Redesigning an antibody Fv against ribosomal protein eS24

The starting design is an antibody Fv: VH: EVQLVESGGGLVQPGGSLRLSCAASGFDSGWYLYSWVRQAPGKGLEWVASIFTFDGYTDYADSVKGRFTISADTSKNTAYLQMNSLRAEDTAVYYCARNNLFFEQNMLWGQGTLVTVSS VL: DIQMTQSPSSLSASVGDRVTITCRASQDIGDDLAWYQQKPGKAPKLLIYSEDGLASGVPSRFSGSGSGTDFTLTISSLQPEDFATYYCQQEMLLIWTFGQGTKVEIK

Its target is small ribosomal subunit protein eS24 from TACK group archaea: MNILSMEKRENKLLNRVEVIARVGFPGGTPKRAEIREEISKRLGKPVDLVFIRKIITEYGKREALVTATVYNRKEDALKFEPAHIIKRNEKGKEESK

Structure prediction before any mutation:
């Protein structure tokens, strides 16, 4: 998969970076864990600090819109990131099997 | 405090056109998904079209493709639905919804605007 | 595309009852499911997003569960204001599909 476009903006109130990207995939739809790792790599941030929020695919276009949050500190992620999002990103470990 | 207000509904003959507007009150700068959802009298909810304000990307229900066009003007905090070649089965209350892509818990809905297509 | 089937289509219940509504997707949608409440003459209201996330201002008696193809909305203790029609909606695709609705009526 590849990142076709990416924009980011700082949210100083929540001490995080908010990321919106369009990703392309030549094969099947990428798994959450795969997207998480690619964003982590692109931003130079530990994967533990990257949280994929939404993956919205365009049927038949082999593209998706991805939203993510990126923190500087684990304690800020645990404080501000919704529990269901933390849970969904922990499931990515299982999906990569 | 932000509210969505739809307008532009009314009575129209088959084959006619209408343009619906969905204006967000207040000032904000988020990345949004605007969606139009309709409900025929006594029926359930049917998605019609959506647009991302991030890049202008759109999609449509098969029942309206080629006839309806969704657009947004971010400078006016407004989404639009241009409805052409209207049919009796398009008769419904049309709701606008807006999701902030980073605060999904705060989804907004307008109160709806009625579109009636009849002879 | 993805069909959403709700069960039951209607139910009668008393205040204080535990109510469950189910939703089945025609294919695996992971956790990408929302629940809405609609009262007559009013717009829909988001209750649950991403399967189990509680929307702003929604009482904690509402909860969502499930994954894959089978999902449940639970109202742990039905209140008078909860008599309404409930819809599920898949949010995996930009193309939304709604279930046909479940009407919850006072017994």
């Amino acid at each position: 998969m590849n990142i076709l476009s990416m924009e980011k903006r700082e949210n100083k109130l929540l001490n995080r970076v908010e990321v919106i990207a369009r990703v392309g995939f030549p094969g099947g739809t990428p798994k959450r864990a795969e997207i998480r790792e690619e964003i982590s790599k692109r931003l130079g941030k530990p994967v533990d600090l990257v949280f994929i929020r939404k993956i919205i695919t365009e049927y038949g276009k082999r593209e998706a819109l991805v939203t993510a949050t990126v923190y500087n500190r684990k304690e800020d992620a645990l404080k501000f990131e919704p529990a269901h999002i933390i849970k969904r990103n922990e499931k990515g470990k299982e999906e990569s099997k | 405090e932000v509210q969505l207000v739809e307008s532009g509904g009314g009575l129209v003959q088959p084959g006619g056109s209408l343009r619906l507007s969905c204006a967000a009150s207040g000032f904000d700068s988020g990345w949004y998904l605007y969606s139009w959802v309709r409900q025929a009298p006594g029926k359930g909810l049917e998605w019609v079209a959506s647009i991302f304000t991030f890049d202008g990307y759109t999609d449509y229900a098969d029942s309206v493709k080629g006839r309806f066009t969704i657009s947004a003007d971010t400078s006016k905090n407004t989404a639009y639905l241009q409805m052409n070649s209207l049919r009796a089965e398009d008769t419904a209350v049309y709701y606008c919804a807006r999701n902030n892509l980073f605060f999904e818990q705060n989804m907004l809905w307008g109160q709806g605007t009625l579109v009636t297509v009849s002879s | 595309d993805i069909q959403m089937t709700q069960s039951p289509s209607s139910l009668s219940a008393s205040v204080g009852d535990r109510v469950t509504i189910t939703c089945r997707a025609s294919q695996d949608i992971g956790d990408d499911l929302a629940w809405y409440q609609q009262k007559p003459g009013k717009a829909p209201k988001l209750l649950i997003y991403s399967e189990d996330g509680l929307a702003s201002g929604v009482p904690s008696r509402f909860s969502g569960s499930g994954s894959g193809t089978d999902f449940t909305l639970t109202i742990s203790s039905l209140q008078p204001e909860d008599f309404a029609t409930y819809y599920c909606q898949q949010e995996m695709l930009l193309i939304w599909t709604f279930g046909q609705g479940t009407k919850v009526e006072i017994k």

Binder residues carry HC (heavy chain) or LC (light chain), numbered sequentially along each chain; unprefixed residues are the target's. The HC loops lay aromatic side chains across strands bearing Ile20, Leu65 and Thr67, while LC carboxylates meet Lys54, Arg88 and Lys91. Every structure and binding outcome here comes from computation, not experiment. Each step modifies the reference, the best design so far.

1. The swaps are HC Ser29Ala, Phe54Leu, Tyr57Phe and Leu101Tyr. The serine grazes Arg9, the phenylalanine covers Glu7, Ile20 and Leu65, the tyrosine meets Glu58, and the leucine meets Thr67. Together they are predicted to weaken binding. HC Tyr101 adds Lys54 and Ile56, but HC Leu54 misses Leu65 and HC Glu104 loses its Lys54 salt bridge, possibly outweighing that gain.

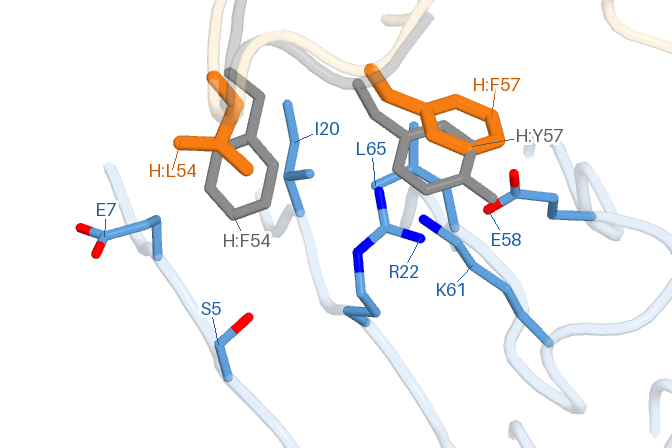
HC Tyr57Phe and Phe54Leu, old side chains gray and new orange, with target Glu7, Ile20, Glu58 and Leu65 in blue. Throughout, dashed lines are the polar contacts of just the one model drawn; only those that persist from model to model count as bonds in the text.

2. HC Phe54Glu replaces the ring on Glu7, Ile20 and Leu65, and HC Phe102Lys the ring on Glu18, Val19, Thr67 and Thr69. The pair is predicted to destabilize the complex severely. The glutamate sits beside like-charged Glu7 and the lysine hardly engages, so lost hydrophobic packing is a likely cause.

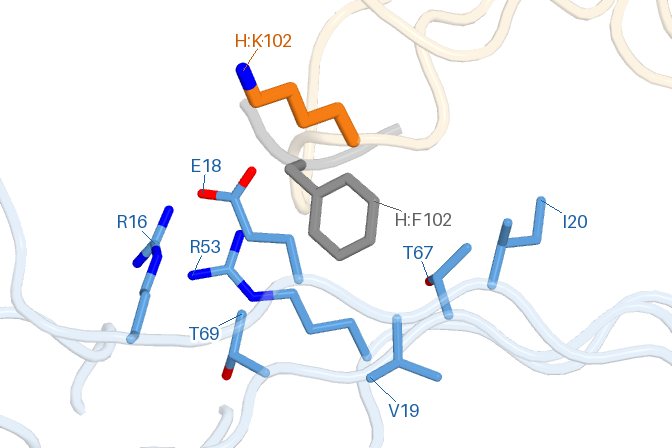
HC Phe102Lys near Glu18, Val19 and Thr67.

3. HC Tyr57Asp removes a ring lying against Glu58, and LC Asp31Glu lengthens an acid paired with Lys91. This is predicted to strengthen binding and becomes the reference. LC Glu31 rests on Arg88, and HC Phe102 gains a backbone hydrogen bond with Arg16. HC Asp57 sits near like-charged Glu58, however, so the contacts explain the gain poorly.

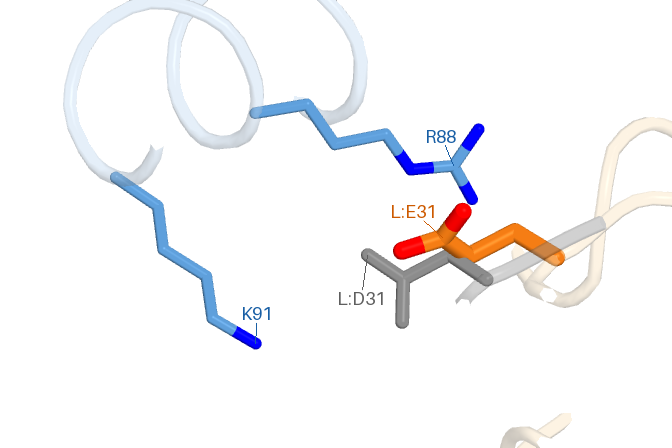
LC Asp31Glu with Arg88 and Lys91.

4. HC Ser29Arg replaces a hydrogen-bond partner of Arg9, HC Asp55Glu and Glu104Asp resize acids bridging Arg22 and Lys54 respectively, and LC Gly53Ala adds a methyl near His84. Binding is predicted to weaken sharply. The Arg22 bridge survives and LC Ala53 meets His84, but the Arg9 hydrogen bonds and that Lys54 bridge disappear. Placing arginine beside arginine may add to the cost.

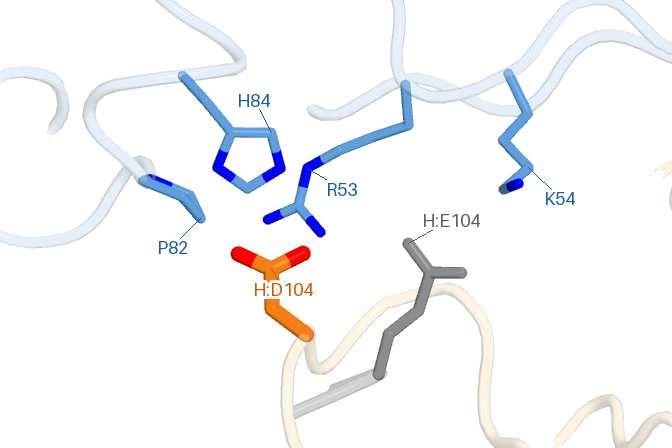
HC Glu104Asp among Arg53, Lys54 and His84.

5. HC Glu104Leu and LC Glu91Asp alter salt-bridge partners of Lys54, while LC Leu94Phe enlarges a residue without lasting contact. The set is predicted to destabilize the complex. LC Asp91 keeps its bridge and LC Phe94 reaches Ile56 and Leu65, but HC Leu104 only brushes Lys54 and HC Leu101 leaves it. These mixed changes identify no clear cause.

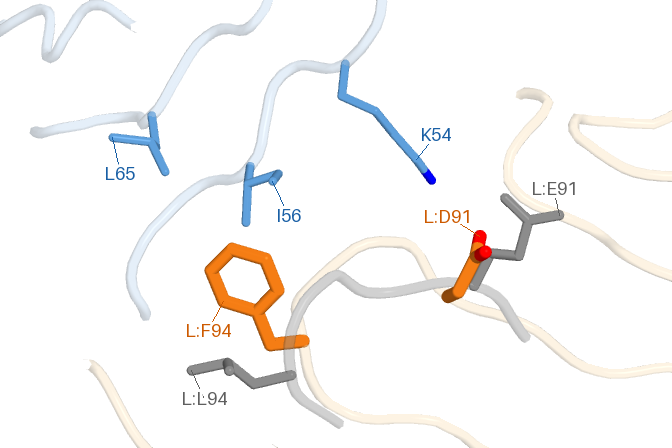
LC Glu91Asp and Leu94Phe beside Lys54, Ile56 and Leu65.

6. HC Trp31Ile and Phe102Ser remove rings spanning the strands around Ile20, LC Tyr49Ser removes one on His84, and LC Glu91Gln neutralizes a Lys54 partner. These swaps are predicted to weaken binding greatly. The Fv shifts, HC Ile31 retains only Ile20, both serines contribute little, and salt bridges to Lys54 vanish. Probably too many anchors go at once.

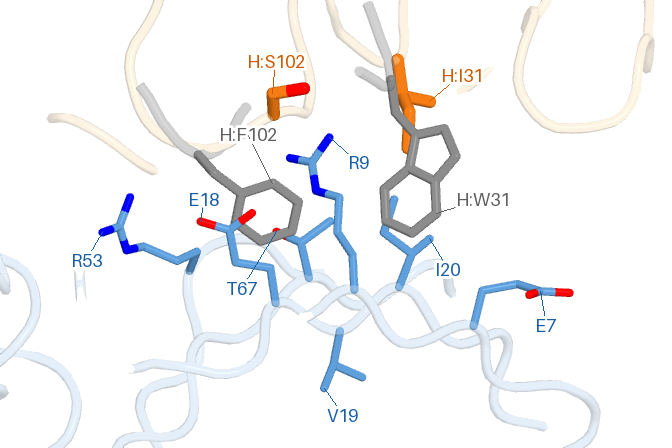
HC Phe102Ser and Trp31Ile against Glu7, Glu18, Ile20 and Thr67.

7. HC Phe54Leu changes the ring on Glu7 and Ile20, and LC Glu91Asp shortens the acid on Lys54. Predicted binding is about unchanged, so the reference stays. Both replacements keep those partners, suggesting that similar chemistry suffices here.

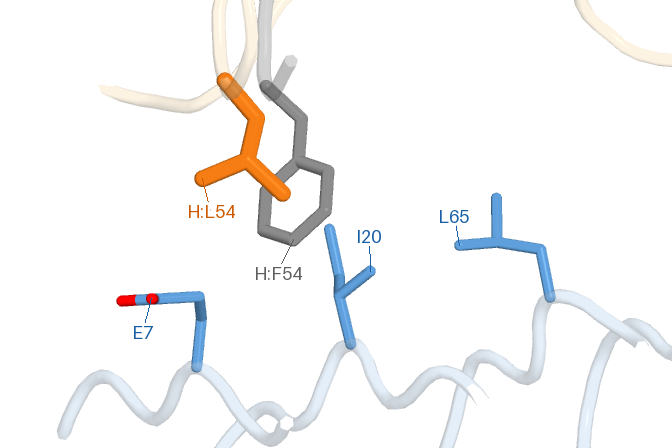
HC Phe54Leu with Glu7, Ile20 and Leu65.

8. This step combines HC Ser29Ala at the Arg9 contact, HC Phe52Tyr over Ile20 and Leu65, HC Phe54Glu over Glu7 and Ile20, and LC Gly53Leu near His84. Predicted stability stays level, and nothing carries forward. The Fv repositions, with LC Leu53 against His84 and HC Asp57 bridging Arg22. These gains may offset lost Arg9 bonds and the acid beside Glu7.

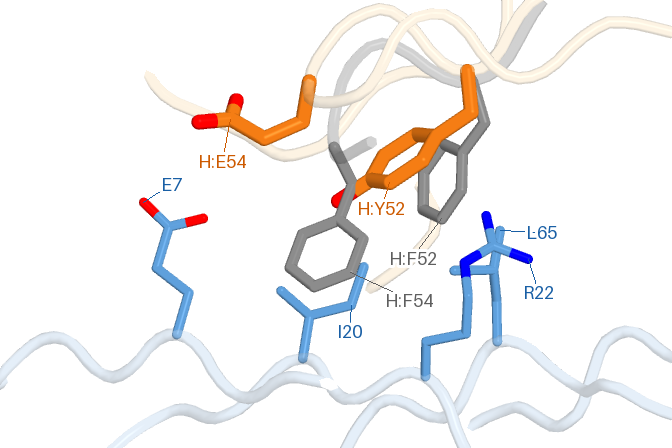
HC Phe52Tyr and Phe54Glu near Glu7, Ile20 and Leu65, with the old binder overlaid on the new pose.

9. HC Phe52Val trims the ring on Ile20 and Leu65, and HC Phe102Ile the one spanning Glu18, Val19, Ile20, Thr67 and Thr69. LC Met92His changes an unengaged residue, and LC Leu93Ser one touching Ile56. The combination is predicted to stabilize the complex and becomes the reference. LC His92 pairs backbone to backbone with Thr57 and hydrogen-bonds to Tyr59, while HC Trp31 extends its contacts. These additions plausibly outweigh the smaller footprints of HC Val52 and HC Ile102.

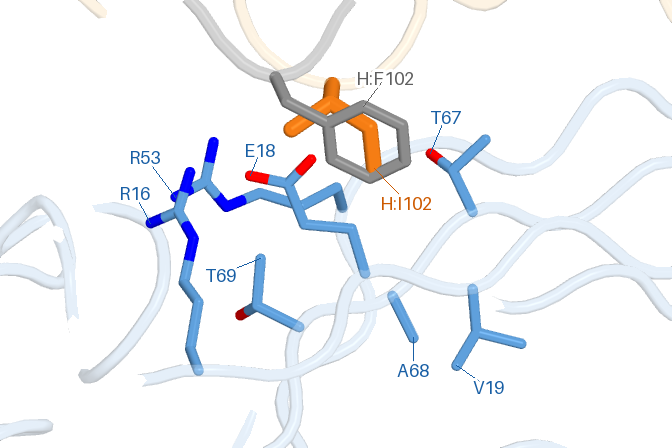
HC Phe102Ile amid Glu18, Arg53 and Thr67.

10. HC Glu104Asp shortens the acid on Lys54, and LC Glu31Asp the one on Arg88 and Lys91. LC His92Glu changes the partner of Thr57 and Tyr59, and LC Leu94Ile that of Ile56. Binding is predicted to remain similar, leaving the reference in place. LC Glu92 and LC Ile94 both bond to Thr57 and HC Asp104 turns to His84, perhaps compensating for lost salt bridges.

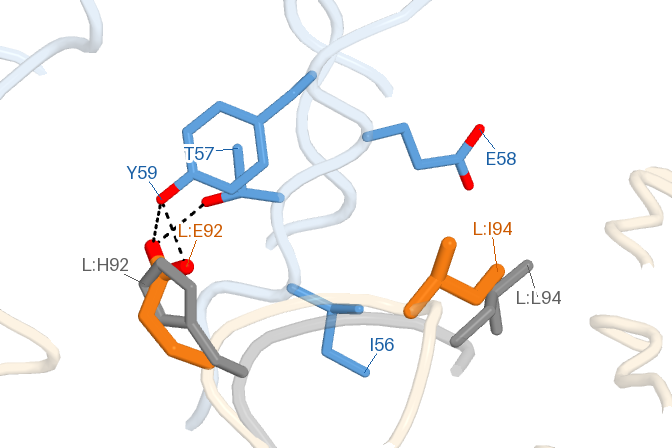
LC His92Glu and Leu94Ile along Ile56, Thr57, Glu58 and Tyr59.

11. HC Glu104Leu removes a charge from beside Lys54, LC Gly53Val adds bulk near His84, and LC Leu94Phe enlarges the residue on Ile56. With no real change in predicted stability, the reference holds. The leucine lies along Arg53 and Lys54, the valine meets His84, and the phenylalanine reaches Leu65. Lost polar contacts with Lys54, Arg88 and Tyr59 may cancel this packing.

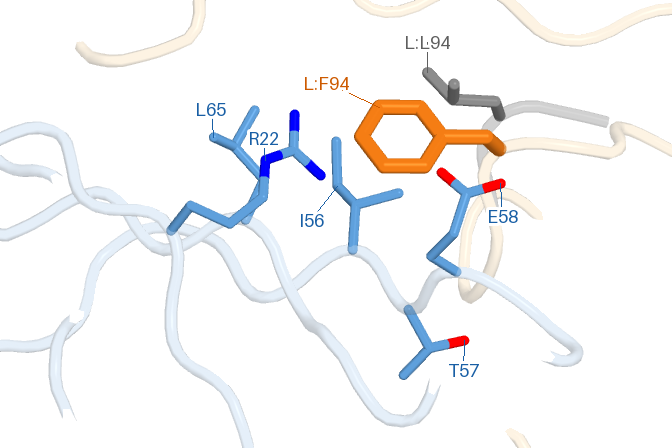
LC Leu94Phe beside Ile56, Thr57, Glu58 and Leu65.

12. HC Leu101Met changes a backbone partner of Thr67, HC Ile102Leu the side chain on Glu18 and Thr67, and LC Leu94Ile that on Ile56. Predicted binding is much the same, and none is kept. The methionine spreads over Ile20, Ile56 and Leu65, but HC Glu104 trades Lys54 for Arg88. More contact apparently need not mean a better fit.

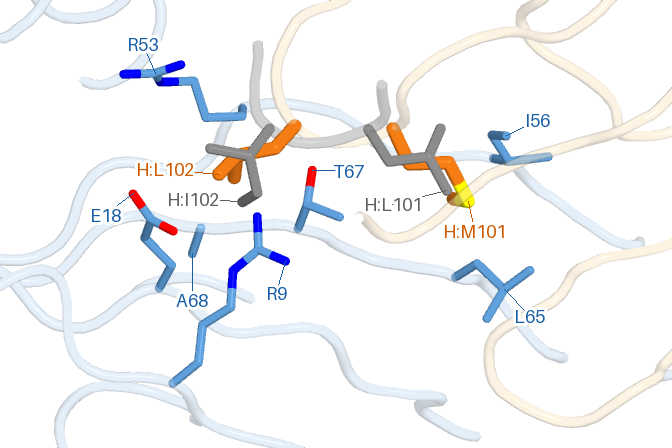
HC Ile102Leu and Leu101Met with Glu18, Arg53, Ile56 and Thr67.

13. HC Phe103Tyr adds a hydroxyl to the ring on Leu14, alongside HC Glu104Leu at Lys54 and LC Gly53Val near His84. This set is predicted to strengthen binding and becomes the reference. HC Tyr103 hydrogen-bonds to Asn11, Arg16 and Glu18, while LC Asp32 picks up Lys54. The other two swaps also appear in the neutral step 11, which points to the tyrosine, although LC Leu94Phe clouds that comparison.

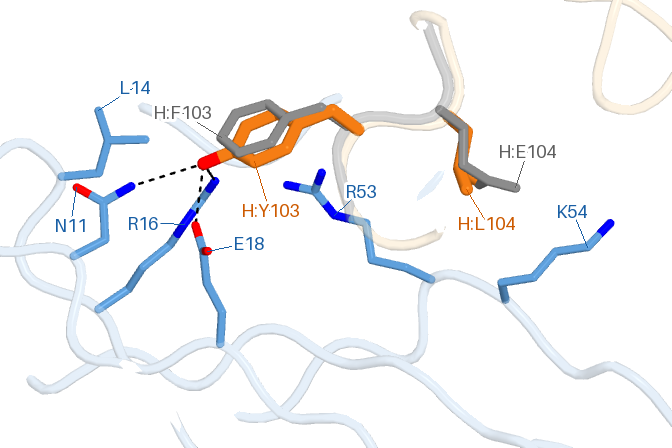
HC Phe103Tyr and Glu104Leu with Asn11, Arg16, Glu18 and Lys54.

14. HC Asp57Val removes an acid bridging Arg22 and Lys61 near Glu58, and HC Ile102Phe restores the ring at Glu18 and Thr67. The complex is predicted to be about as stable, so the reference remains. The valine still touches Arg22 and the ring covers more surface, possibly balancing the lost bridges and HC Tyr103's lost bonds to Asn11 and Glu18.

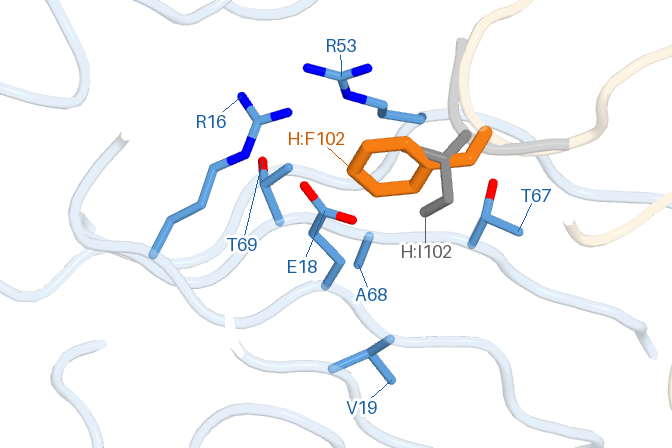
HC Ile102Phe among Arg16, Glu18, Arg53 and Thr69.

15. HC Leu101Asp puts a charge by Thr67, LC Glu31Gln neutralizes Arg32's partner, LC Asp52Glu lengthens an acid on Arg88, and LC His92Thr alters the contact with Thr57 and Tyr59. Together they are predicted to destabilize the complex markedly. HC Asp101 bridges Arg9, but those LC salt bridges and the Tyr59 bond go, and HC Tyr103 releases Asn11 and Arg16. The new charge may pull CDR-H3 out of place.

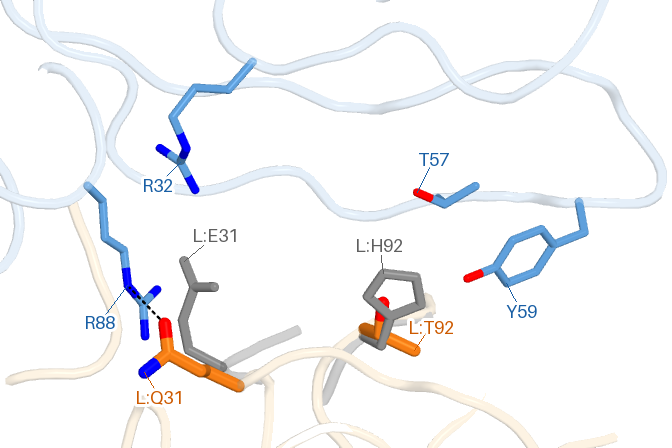
LC His92Thr and Glu31Gln with Arg32, Thr57, Tyr59 and Arg88.

16. LC Glu51Gly and Asp52Leu remove acids that both pair with Arg88. Predicted binding hardly moves, and the reference is retained. Neither replacement holds a contact, suggesting that these bridges add little, as is common when water competes for the charges.

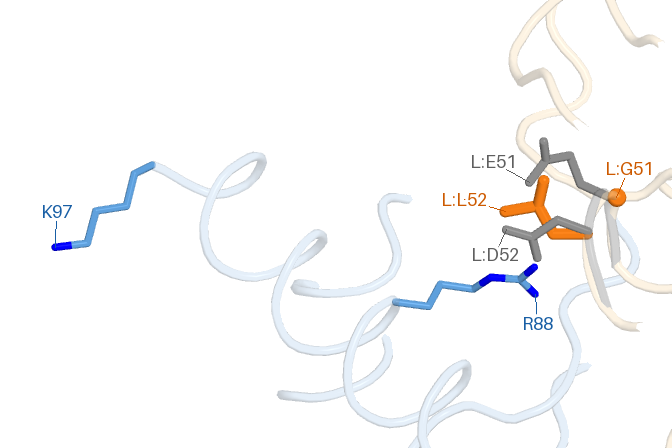
LC Glu51Gly and Asp52Leu with Arg88 and Lys97.

17. The swaps are HC Gly30Ala near Arg9, HC Phe54Glu on the patch around Ile20, HC Asp55Arg at the Arg22 bridge, and HC Leu104Pro on Lys54. They are predicted to weaken binding. HC Glu54 bridges Arg22 and HC Arg55 finds Glu63, but the latter also approaches Arg22 and Lys61, and the proline loses Lys54. Repulsion and reduced packing probably both contribute.

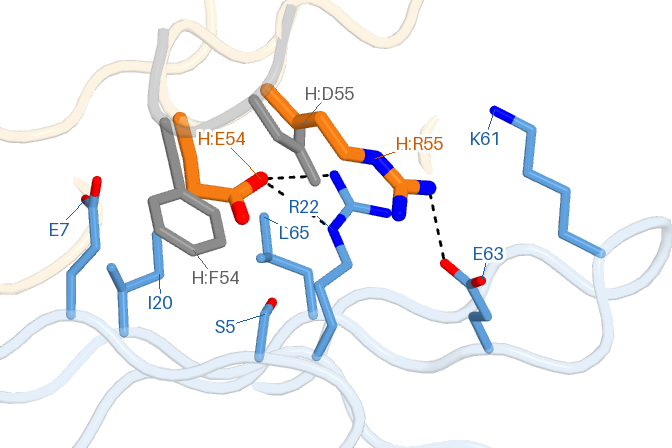
HC Phe54Glu and Asp55Arg near Ile20, Arg22, Lys61 and Glu63.

The best design, from step 13, is predicted to bind far more strongly than the start: VH: EVQLVESGGGLVQPGGSLRLSCAASGFDSGWYLYSWVRQAPGKGLEWVASIVTFDGDTDYADSVKGRFTISADTSKNTAYLQMNSLRAEDTAVYYCARNNLIYLQNMLWGQGTLVTVSS VL: DIQMTQSPSSLSASVGDRVTITCRASQDIGEDLAWYQQKPGKAPKLLIYSEDVLASGVPSRFSGSGSGTDFTLTISSLQPEDFATYYCQQEHSLIWTFGQGTKVEIK

It carries HC Phe52Val, Tyr57Asp, Phe102Ile, Phe103Tyr and Glu104Leu, plus LC Asp31Glu, Gly53Val, Met92His and Leu93Ser.

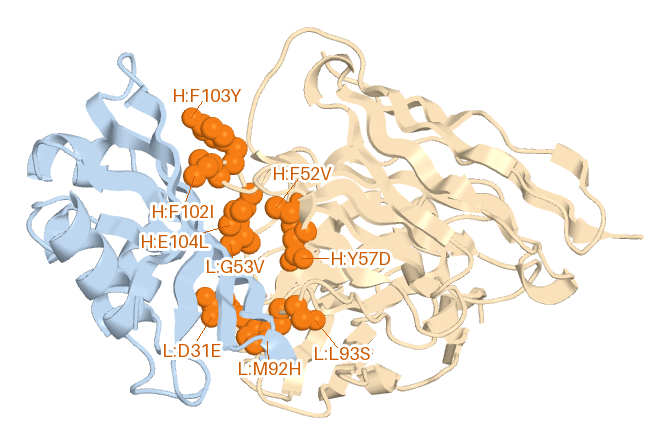
The final complex, target pale blue and binder pale orange, with side chains changed from the start as orange spheres.

The predictions favor hydrophobic cover over the target's strands: tryptophan at HC 31, leucine or methionine at HC 101, and isoleucine, leucine or phenylalanine at HC 102. Around it they favor hydrogen bonding, from HC Tyr103 to Asn11, Arg16 and Glu18, and from LC 92 to Thr57 and Tyr59. Acids suit HC 55 by Arg22, LC 91 by Lys54, and LC 31 by Arg32 and Arg88, while HC 54, LC 51 and LC 52 are more forgiving.

They disfavor charged or small polar residues in place of the CDR-H3 hydrophobes, stripping several aromatic anchors together, and arginine facing Arg9 or Arg22. Because the swaps come in groups, these preferences for individual positions remain inferences.